Mutations in a minibinder against restriction endonuclease subunit S

Target, restriction endonuclease subunit S: MVEWQSVRLGTVVSTNQSTYSIKENWQFVNYLDTGNITMNRIDKIQYINTLMDKLPSRARRKVKLNSIIYSTVRPNQLHYGMIKEQPENFLVSTGFVVIDVNSEKAVPDYLYYVLTQKEITEQLQAIAEQSVSAYPSLKPSDIENLEVLLPDIDTQKGIVAVLHAIDEKIKQNIEINNNLAA

Starting binder: MSLVDKIEETANEIKMAPDMEEQKKLFKKLLKQVEELYEEVKDEDDEKLKKLLKMAIVLLKMGIASKKEDDEYEELGHAIDAVSEDIVAQARKR

Backbone model:
């Protein structure tokens, strides 16, 4: 059996790499706050016309294709997701850690599945509860310091293919059942 | 509007504040509301709600006293959001 290496997540990801500067002066912003995403399902993206309204100071995190976004507070509320597409002038809240995977070292979708496992979510919740005296929260370093099992790239791709197929089957079964319910 | 509803409304305004000056005005408003709720419930047996209210008071005072908009200030804002949501949820169970 091939032995998988446990690695510190920070060796294969970077966090919060791209920040919107007010000097960029975007005339509108599509803004995602932490409460508007749960388990990769976006409930609302707020359109903000910066000519008419002031941009929230928290609207500062830029994302890329395959960015993982993870709320820094209350990990057990599952306010996380993965960016496969984004609207124009898109910003996410500073309440997220934006995690960008070095694709030469790890498969982004694999790390998304790892980070969103129940066991990891519970570990992050426990870390948040122990970290500060006033109110528990995560720092980017708490995510970077996670130990994760990281097999070779081809194995990661194979795991992702299996997990993605399972997710697609679950989605199809939900739609079939909704169509059969009368 | 109930005091819990007012707390929720102010917390939502904090999330949308455009700058530190407006956010600190809202922190001061929320602090008064949280202190008022604490006085309402201090002799009740909901220890979880009382703990949350005390945490919020500390965080809000720290945010009001902050002098620069740095990473620590930003973290305080998100902690204030989280504790405010917990207060609303816990208070509504009563």
């Amino acid at each position: 059996m091939v032995e998988w290496q446990s690695v510190r997540l920070g060796t294969v990801v970077s966090t919060n790499q791209s920040t919107y500067s007010i000097k960029e002066n975007w005339q509108f912003v599509n803004y995602l706050d932490t409460g508007n995403i749960t388990m990769n399902r976006i409930d609302k993206i707020q359109y903000i016309n910066t000519l008419m309204d002031k941009l929230p100071s928290r609207a500062r995190r830029k994302v890329k294709l395959n960015s993982i976004i993870y709320s820094t507070v209350r990990p057990n509320q599952l306010h996380y997701g993965m960016i496969k597409e984004q609207p124009e002038n898109f910003l996410v809240s500073t309440g997220f850690v934006v995690i960008d995977v070095n694709s030469e070292k790890a498969v982004p979708d694999y790390l998304y599945y790892v980070l969103t496992q129940k066991e990891i979510t519970e570990q992050l919740q426990a870390i948040a509860e122990q970290s500060v005296s006033a109110y528990p929260s995560l720092k980017p370093s708490d995510i970077e310091n996670l130990e994760v099992l990281l097999p070779d790239i081809d194995t990661q791709k194979g795991i992702v293919a299996v997990l993605h197929a399972i997710d697609e089957k679950i989605k199809q079964n939900i739609e079939i059942n909704n169509n059969l319910a009368a | 509007m109930s005091l819990v509803d007012k707390i929720e409304e102010t917390a939502n305004e904090i999330k949308m504040a455009p700058d530190m000056e407006e956010q600190k005005k809202l922190f001061k408003k929320l602090l008064k509301q949280v202190e008022e709720l604490y006085e309402e419930v201090k002799d009740e047996d909901d220890e979880k709600l009382k703990k949350l209210l005390k945490m919020a008071i500390v965080l809000l005072k720290m945010g009001i006293a902050s002098k620069k908009e740095d990473d620590e200030y930003e973290e305080l804002g998100h902690a204030i959001d989280a504790v405010s949501e917990d207060i609303v949820a816990q208070a509504r169970k009563r």

No experiment stands behind the structures or binding outcomes described here; all are computed predictions.

1. A17W put tryptophan in a binder loop, where the alanine's backbone had formed a hydrogen bond with the backbone of target S57. Relative to the incumbent, here the starting design, A17W made the predicted interaction with the target far weaker. The mutant could not be placed on the target with confidence. A backbone pairing brings two chains close together, so there may have been too little room for an indole ring.

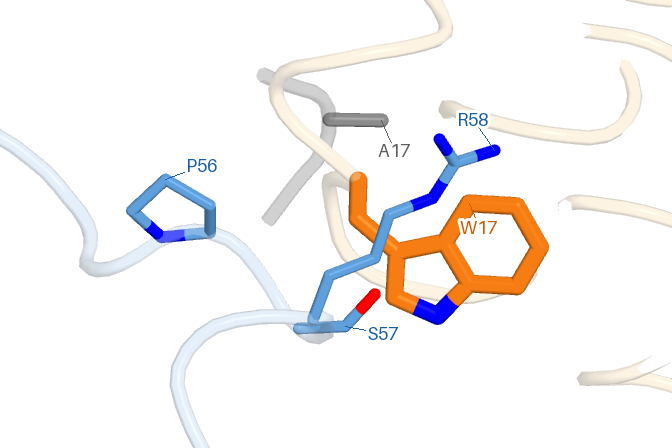
A17W laid onto the earlier design's pose, with the old side chain in gray, the new one in orange, and target P56, S57 and R58 in blue. Only one of the repeated predictions is pictured each time, with dashes for its possible hydrogen bonds; the text counts only contacts that most of the models share.

2. Y73L replaced a tyrosine in binder helix 4 that had no lasting contact with the target. In this mutant, the modelled association with the target was weaker than in the incumbent. No reliable binding geometry emerged, and the contacts did not explain the loss. The ring may have supported the binder's own fold.

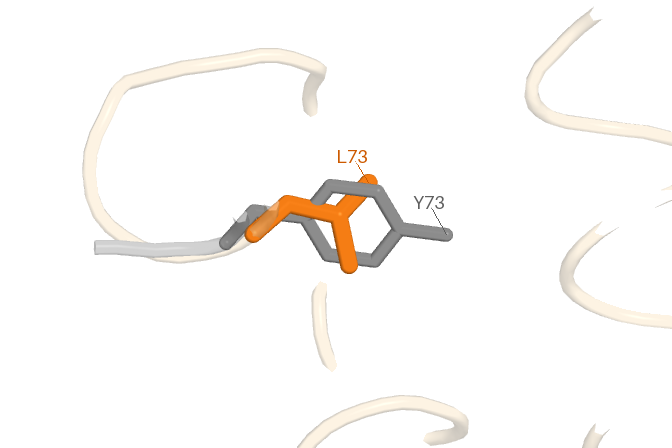
Y73L laid onto the earlier design's pose, with no target residue near enough to draw.

3. K15Y changed a lysine in binder helix 1 that only grazed target D33, P56 and R58. The binder bearing K15Y was predicted to stick to the target less well than the incumbent. Its placement was uncertain, so no new contacts could be assigned. Even a light contact can matter electrostatically, and the lysine's positive charge may have been useful near target D33.

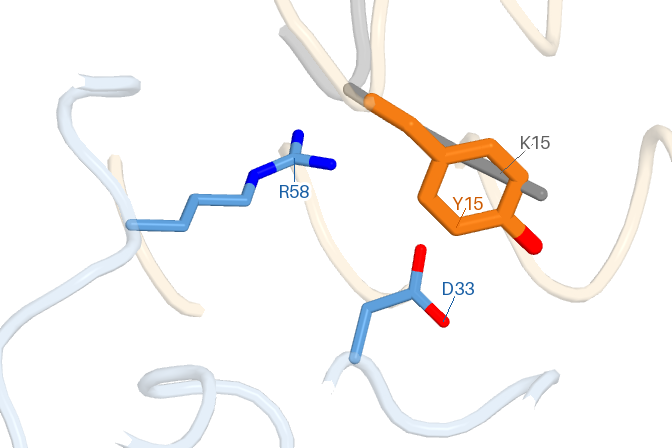
K15Y with target D33 and R58.

4. A17M put a flexible methionine in place of the binder's loop alanine, the backbone partner of target S57. The computed result for binding was a loss relative to the incumbent. The mutant had no dependable bound arrangement. Since methionine cost less than tryptophan, the penalty at this position plausibly grew with side-chain bulk.

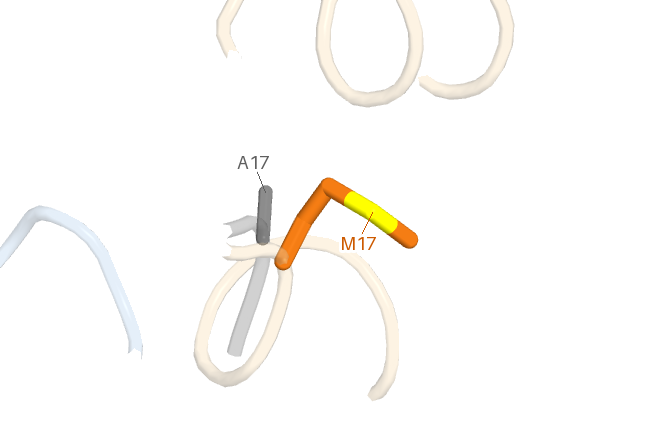
A17M, with no target residue close enough to appear.

5. K15F substituted phenylalanine for the binder lysine that brushed target D33, P56 and R58. The takeaway for K15F was that predicted binding deteriorated sharply. Again the complex could not be modelled with confidence. Both aromatic replacements removed a flexible, charged side chain, and phenylalanine, lacking even tyrosine's hydroxyl, may have suited these polar surroundings less.

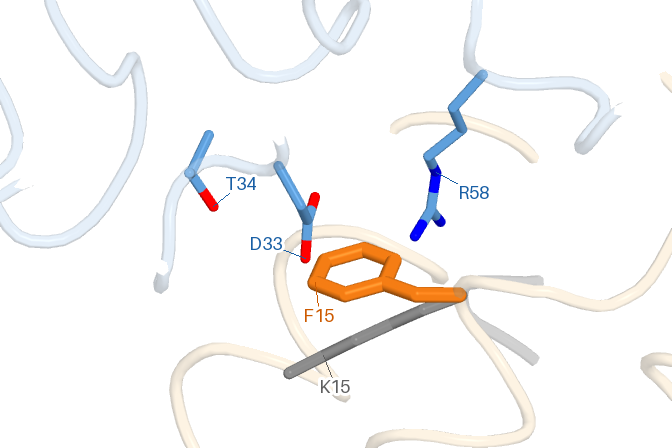
K15F with target D33, T34 and R58.

6. D86M removed an aspartate in binder helix 4 that formed a salt bridge with target R74 and a hydrogen bond with target Y135. In silico, the mutant's affinity declined steeply relative to the incumbent. No trustworthy pose was obtained. Methionine is uncharged and a poor hydrogen-bond acceptor, so it probably could do neither of the carboxylate's jobs.

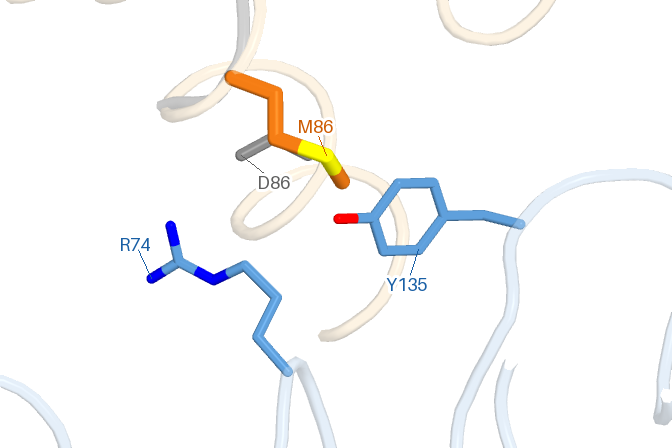
D86M laid onto the earlier design's pose, with target R74 and Y135.

7. V83N placed an amide in binder helix 4, where valine had rested against target Y135. Compared with the incumbent, V83N made the modelled interaction much weaker. Where the mutant would sit remained unclear. Asparagine likely offered the ring a poorer nonpolar surface, and its low helix propensity may have added to the cost.

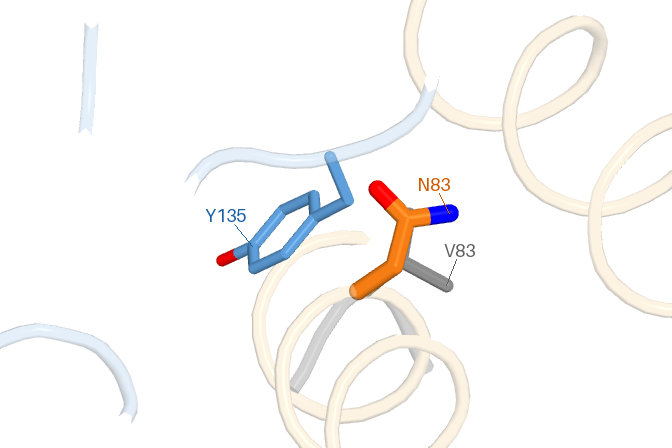
V83N laid onto the earlier design's pose, with target Y135.

8. M55Q changed a methionine in binder helix 3 that lay against target Y135. In this mutant, the predicted association was far stronger than in the incumbent, and M55Q was carried forward. Q55 kept the contact with target Y135 and added a hydrogen bond to the backbone of target A134. Binder L52 also settled against target Y135, while binder A79 lost its packing there. Glutamine has roughly methionine's reach, so it probably preserved the fit while its amide satisfied a polar backbone group.

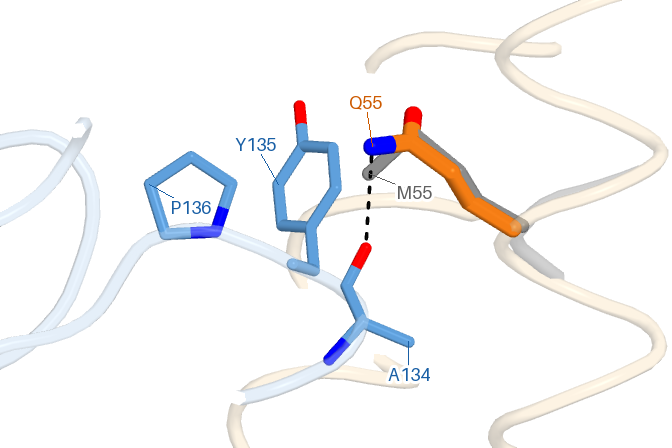
M55Q with target A134, Y135 and P136.

9. D86Y, made on the M55Q incumbent, replaced the binder aspartate that paired with target R74 and hydrogen-bonded to target Y135. The binder bearing D86Y was expected to hold the target far less well than the incumbent. Y86 leaned on target R74 and hydrogen-bonded to target Q125, but both original polar links were gone. Binder L76 and A79 gained packing against target Y135 as binder L52 and Q55 lost it, and binder H78 moved a hydrogen bond from the backbone of target G95 to that of T94. Together with D86M, this suggested that the site needed the carboxylate.

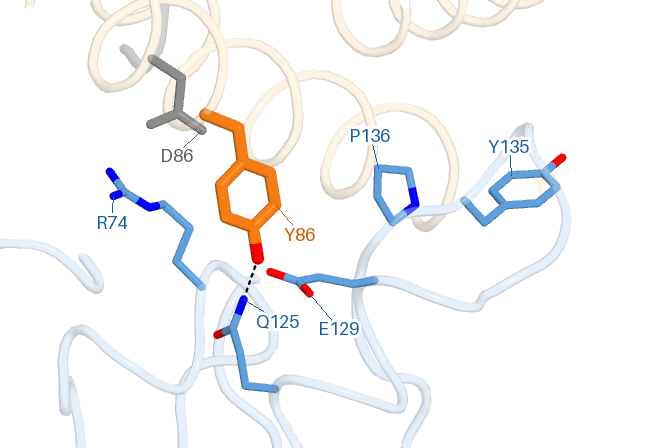
D86Y with target R74, Q125, E129, Y135 and P136.

10. E69D shortened an acidic residue in a binder loop that made only glancing contact with target S57. For predicted binding, the result was approximate parity with the incumbent, and the mutation was not kept. D69 had no persistent target contact. The original touch probably contributed little, and the charge was unchanged.

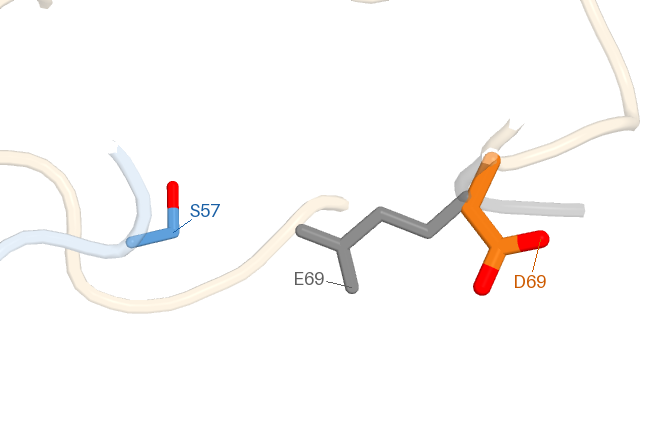
E69D with target S57.

11. L52I exchanged a leucine in binder helix 3, nestled against target Y135, for its isomer. The takeaway was that computed binding held about steady, so the incumbent stayed. I52 made no consistent contact with the target. That this cost so little suggested that binder L52 was a peripheral part of the packing around target Y135.

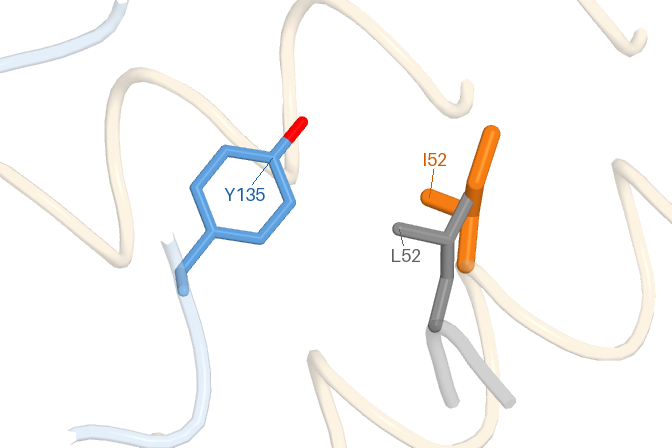
L52I with target Y135.

12. A79Q lengthened an alanine in binder helix 4 that scarcely reached target V73 and Y135. In silico, the mutant's affinity improved over the incumbent, and A79Q was retained alongside M55Q. Q79 hydrogen-bonded to target S133, S137 and the backbone of Y135, and fitted against target Y135 and S137. Binder E75 also gained a hydrogen bond to target S137. The longer side chain apparently spanned a gap and brought its amide to a loop rich in polar partners.

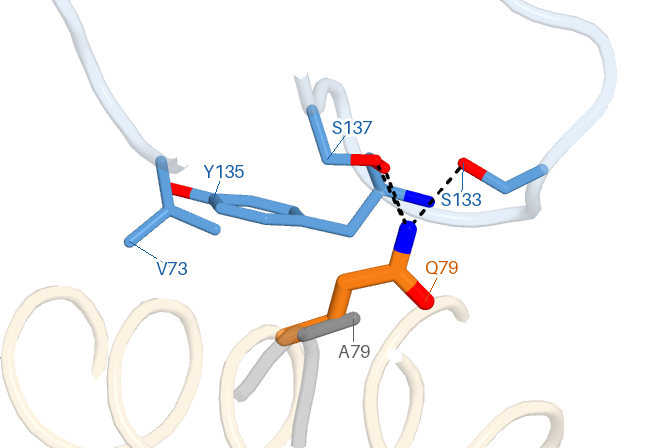
A79Q with target V73, S133, Y135 and S137.

13. E75S trimmed the glutamate in binder helix 4 that had a hydrogen bond to target S137 and a salt bridge with target K139. Relative to the incumbent, E75S made the predicted interaction stronger, and it joined M55Q and A79Q. S75 only skimmed target S137, the salt bridge disappeared, and binder Q79 lost its own hydrogen bond to that serine. The contacts therefore did not explain the gain. One possibility was that the glutamate had cost more in desolvation and lost mobility than its bonds repaid.

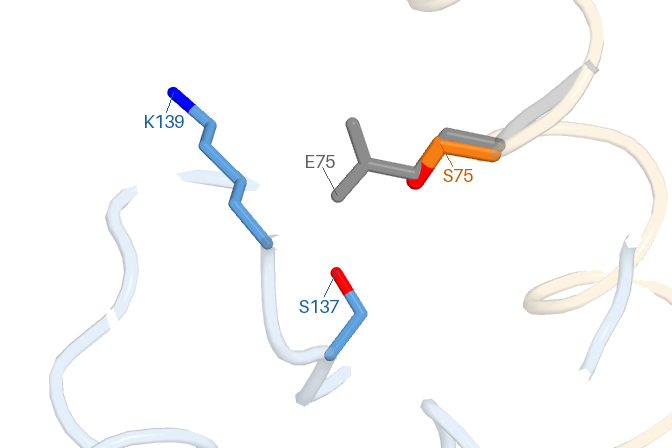
E75S with target S137 and K139.

14. G77L added a side chain to a glycine in binder helix 4 whose backbone hydrogen-bonded to target R58. In this mutant, modelled binding was about as strong as in the incumbent, which remained in place. L77 lay against target R58 without the hydrogen bond, while binder K15 gained both packing and a backbone hydrogen bond with that arginine. The gains and the loss seemed to cancel.

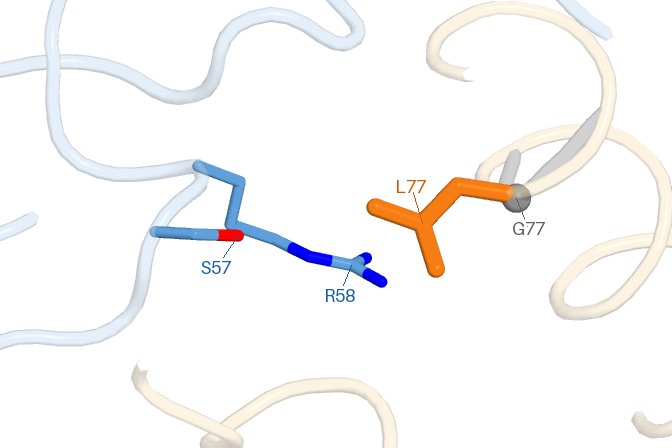
G77L with target S57 and R58.

15. H78E replaced a histidine in binder helix 4 that fitted against target R58, T94 and G95 and hydrogen-bonded to T94 and the G95 backbone. The binder bearing H78E was predicted to stick less well than the incumbent. E78 kept the packing with target R58 and G95 and the backbone bond, and added a salt bridge with target R58 and a hydrogen bond to target S93. However, it lost contact with target T94, and binder E74 lost its hydrogen bond there too. The hold on T94 may have been worth more than the new bonds, and another acid near binder E74 and D81 may have brought repulsion.

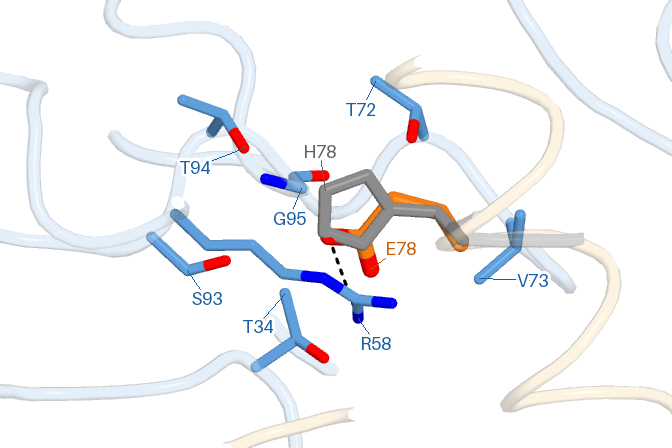
H78E with target residues including R58, S93, T94 and G95.

16. A82L enlarged an alanine in binder helix 4 that sat against target V73, R74 and Y135. The computed result for binding was a large loss relative to the incumbent. L82 still met target R74 and Y135 but no longer V73. The space among these residues probably accepted a methyl group and could not seat a branched leucine.

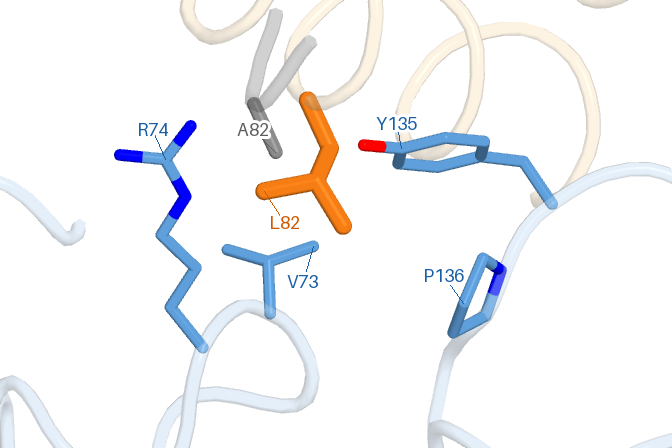
A82L with target V73, R74, Y135 and P136.

17. G77W put tryptophan at the binder glycine whose backbone bonded to target R58. The takeaway for G77W was that predicted binding deteriorated. W77 pressed against target S57 and R58, and the hydrogen bond was lost. Binder K15 gained packing with target R58, as did binder D86 with target R74. Unlike in the leucine mutant, K15 supplied no replacement hydrogen bond, which, along with the greater bulk, might account for the difference.

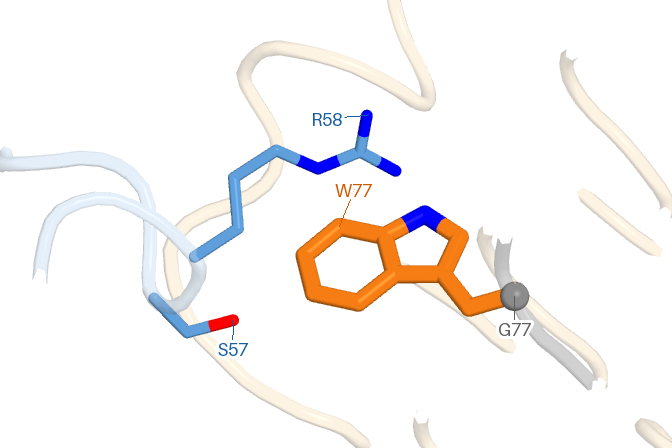
G77W with target S57 and R58.

18. E74I replaced a glutamate in binder helix 4 that touched target T94 and hydrogen-bonded to it. In silico, the mutant's affinity was roughly on par with the incumbent, and the mutation was not adopted. I74 made only faint contact with target T94. The glutamate's hydrogen bond thus appeared dispensable, which suggested that its loss was not the main problem in H78E.

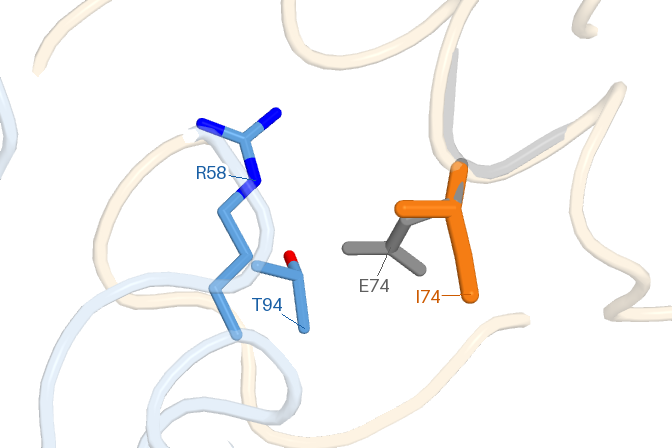
E74I with target R58 and T94.

The best design overall carried M55Q, E75S and A79Q. It was predicted to bind far better than the starting design, and its interface was modelled with confidence.

Final binder: MSLVDKIEETANEIKMAPDMEEQKKLFKKLLKQVEELYEEVKDEDDEKLKKLLKQAIVLLKMGIASKKEDDEYESLGHQIDAVSEDIVAQARKR

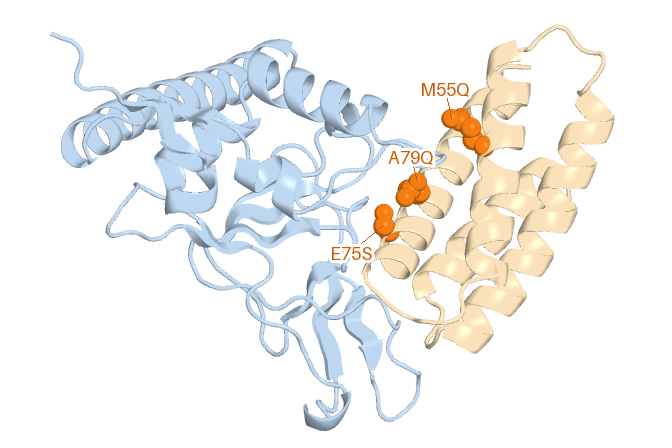
The whole final complex, with the target in pale blue, the binder in pale orange, and the side chains changed by M55Q, E75S and A79Q as orange spheres.

The predictions favored a binder that engaged the target's loops mainly through helix 4, with help from helix 3. Around target Y135, they favored glutamines at binder positions 55 and 79, which combined packing with hydrogen bonds to the target backbone, along with a small alanine at 82 and a nonpolar valine at 83. They preferred aspartate at binder position 86, linking target R74 and Y135, and histidine at 78, against target R58, T94 and G95. Binder D81 and E85 formed salt bridges with target R58 and R74, respectively, although neither was varied. At binder position 75, serine was preferred to glutamate despite making fewer contacts.

The predictions disfavored bulk at binder positions 17 and 82, tryptophan at 77, aromatic rings in place of K15, leucine in place of Y73, glutamate at 78, asparagine at 83, and loss of the carboxylate at 86. Binder positions 52, 69 and 74 tolerated the substitutions tried, and 77 tolerated leucine, but none of those changes improved predicted binding.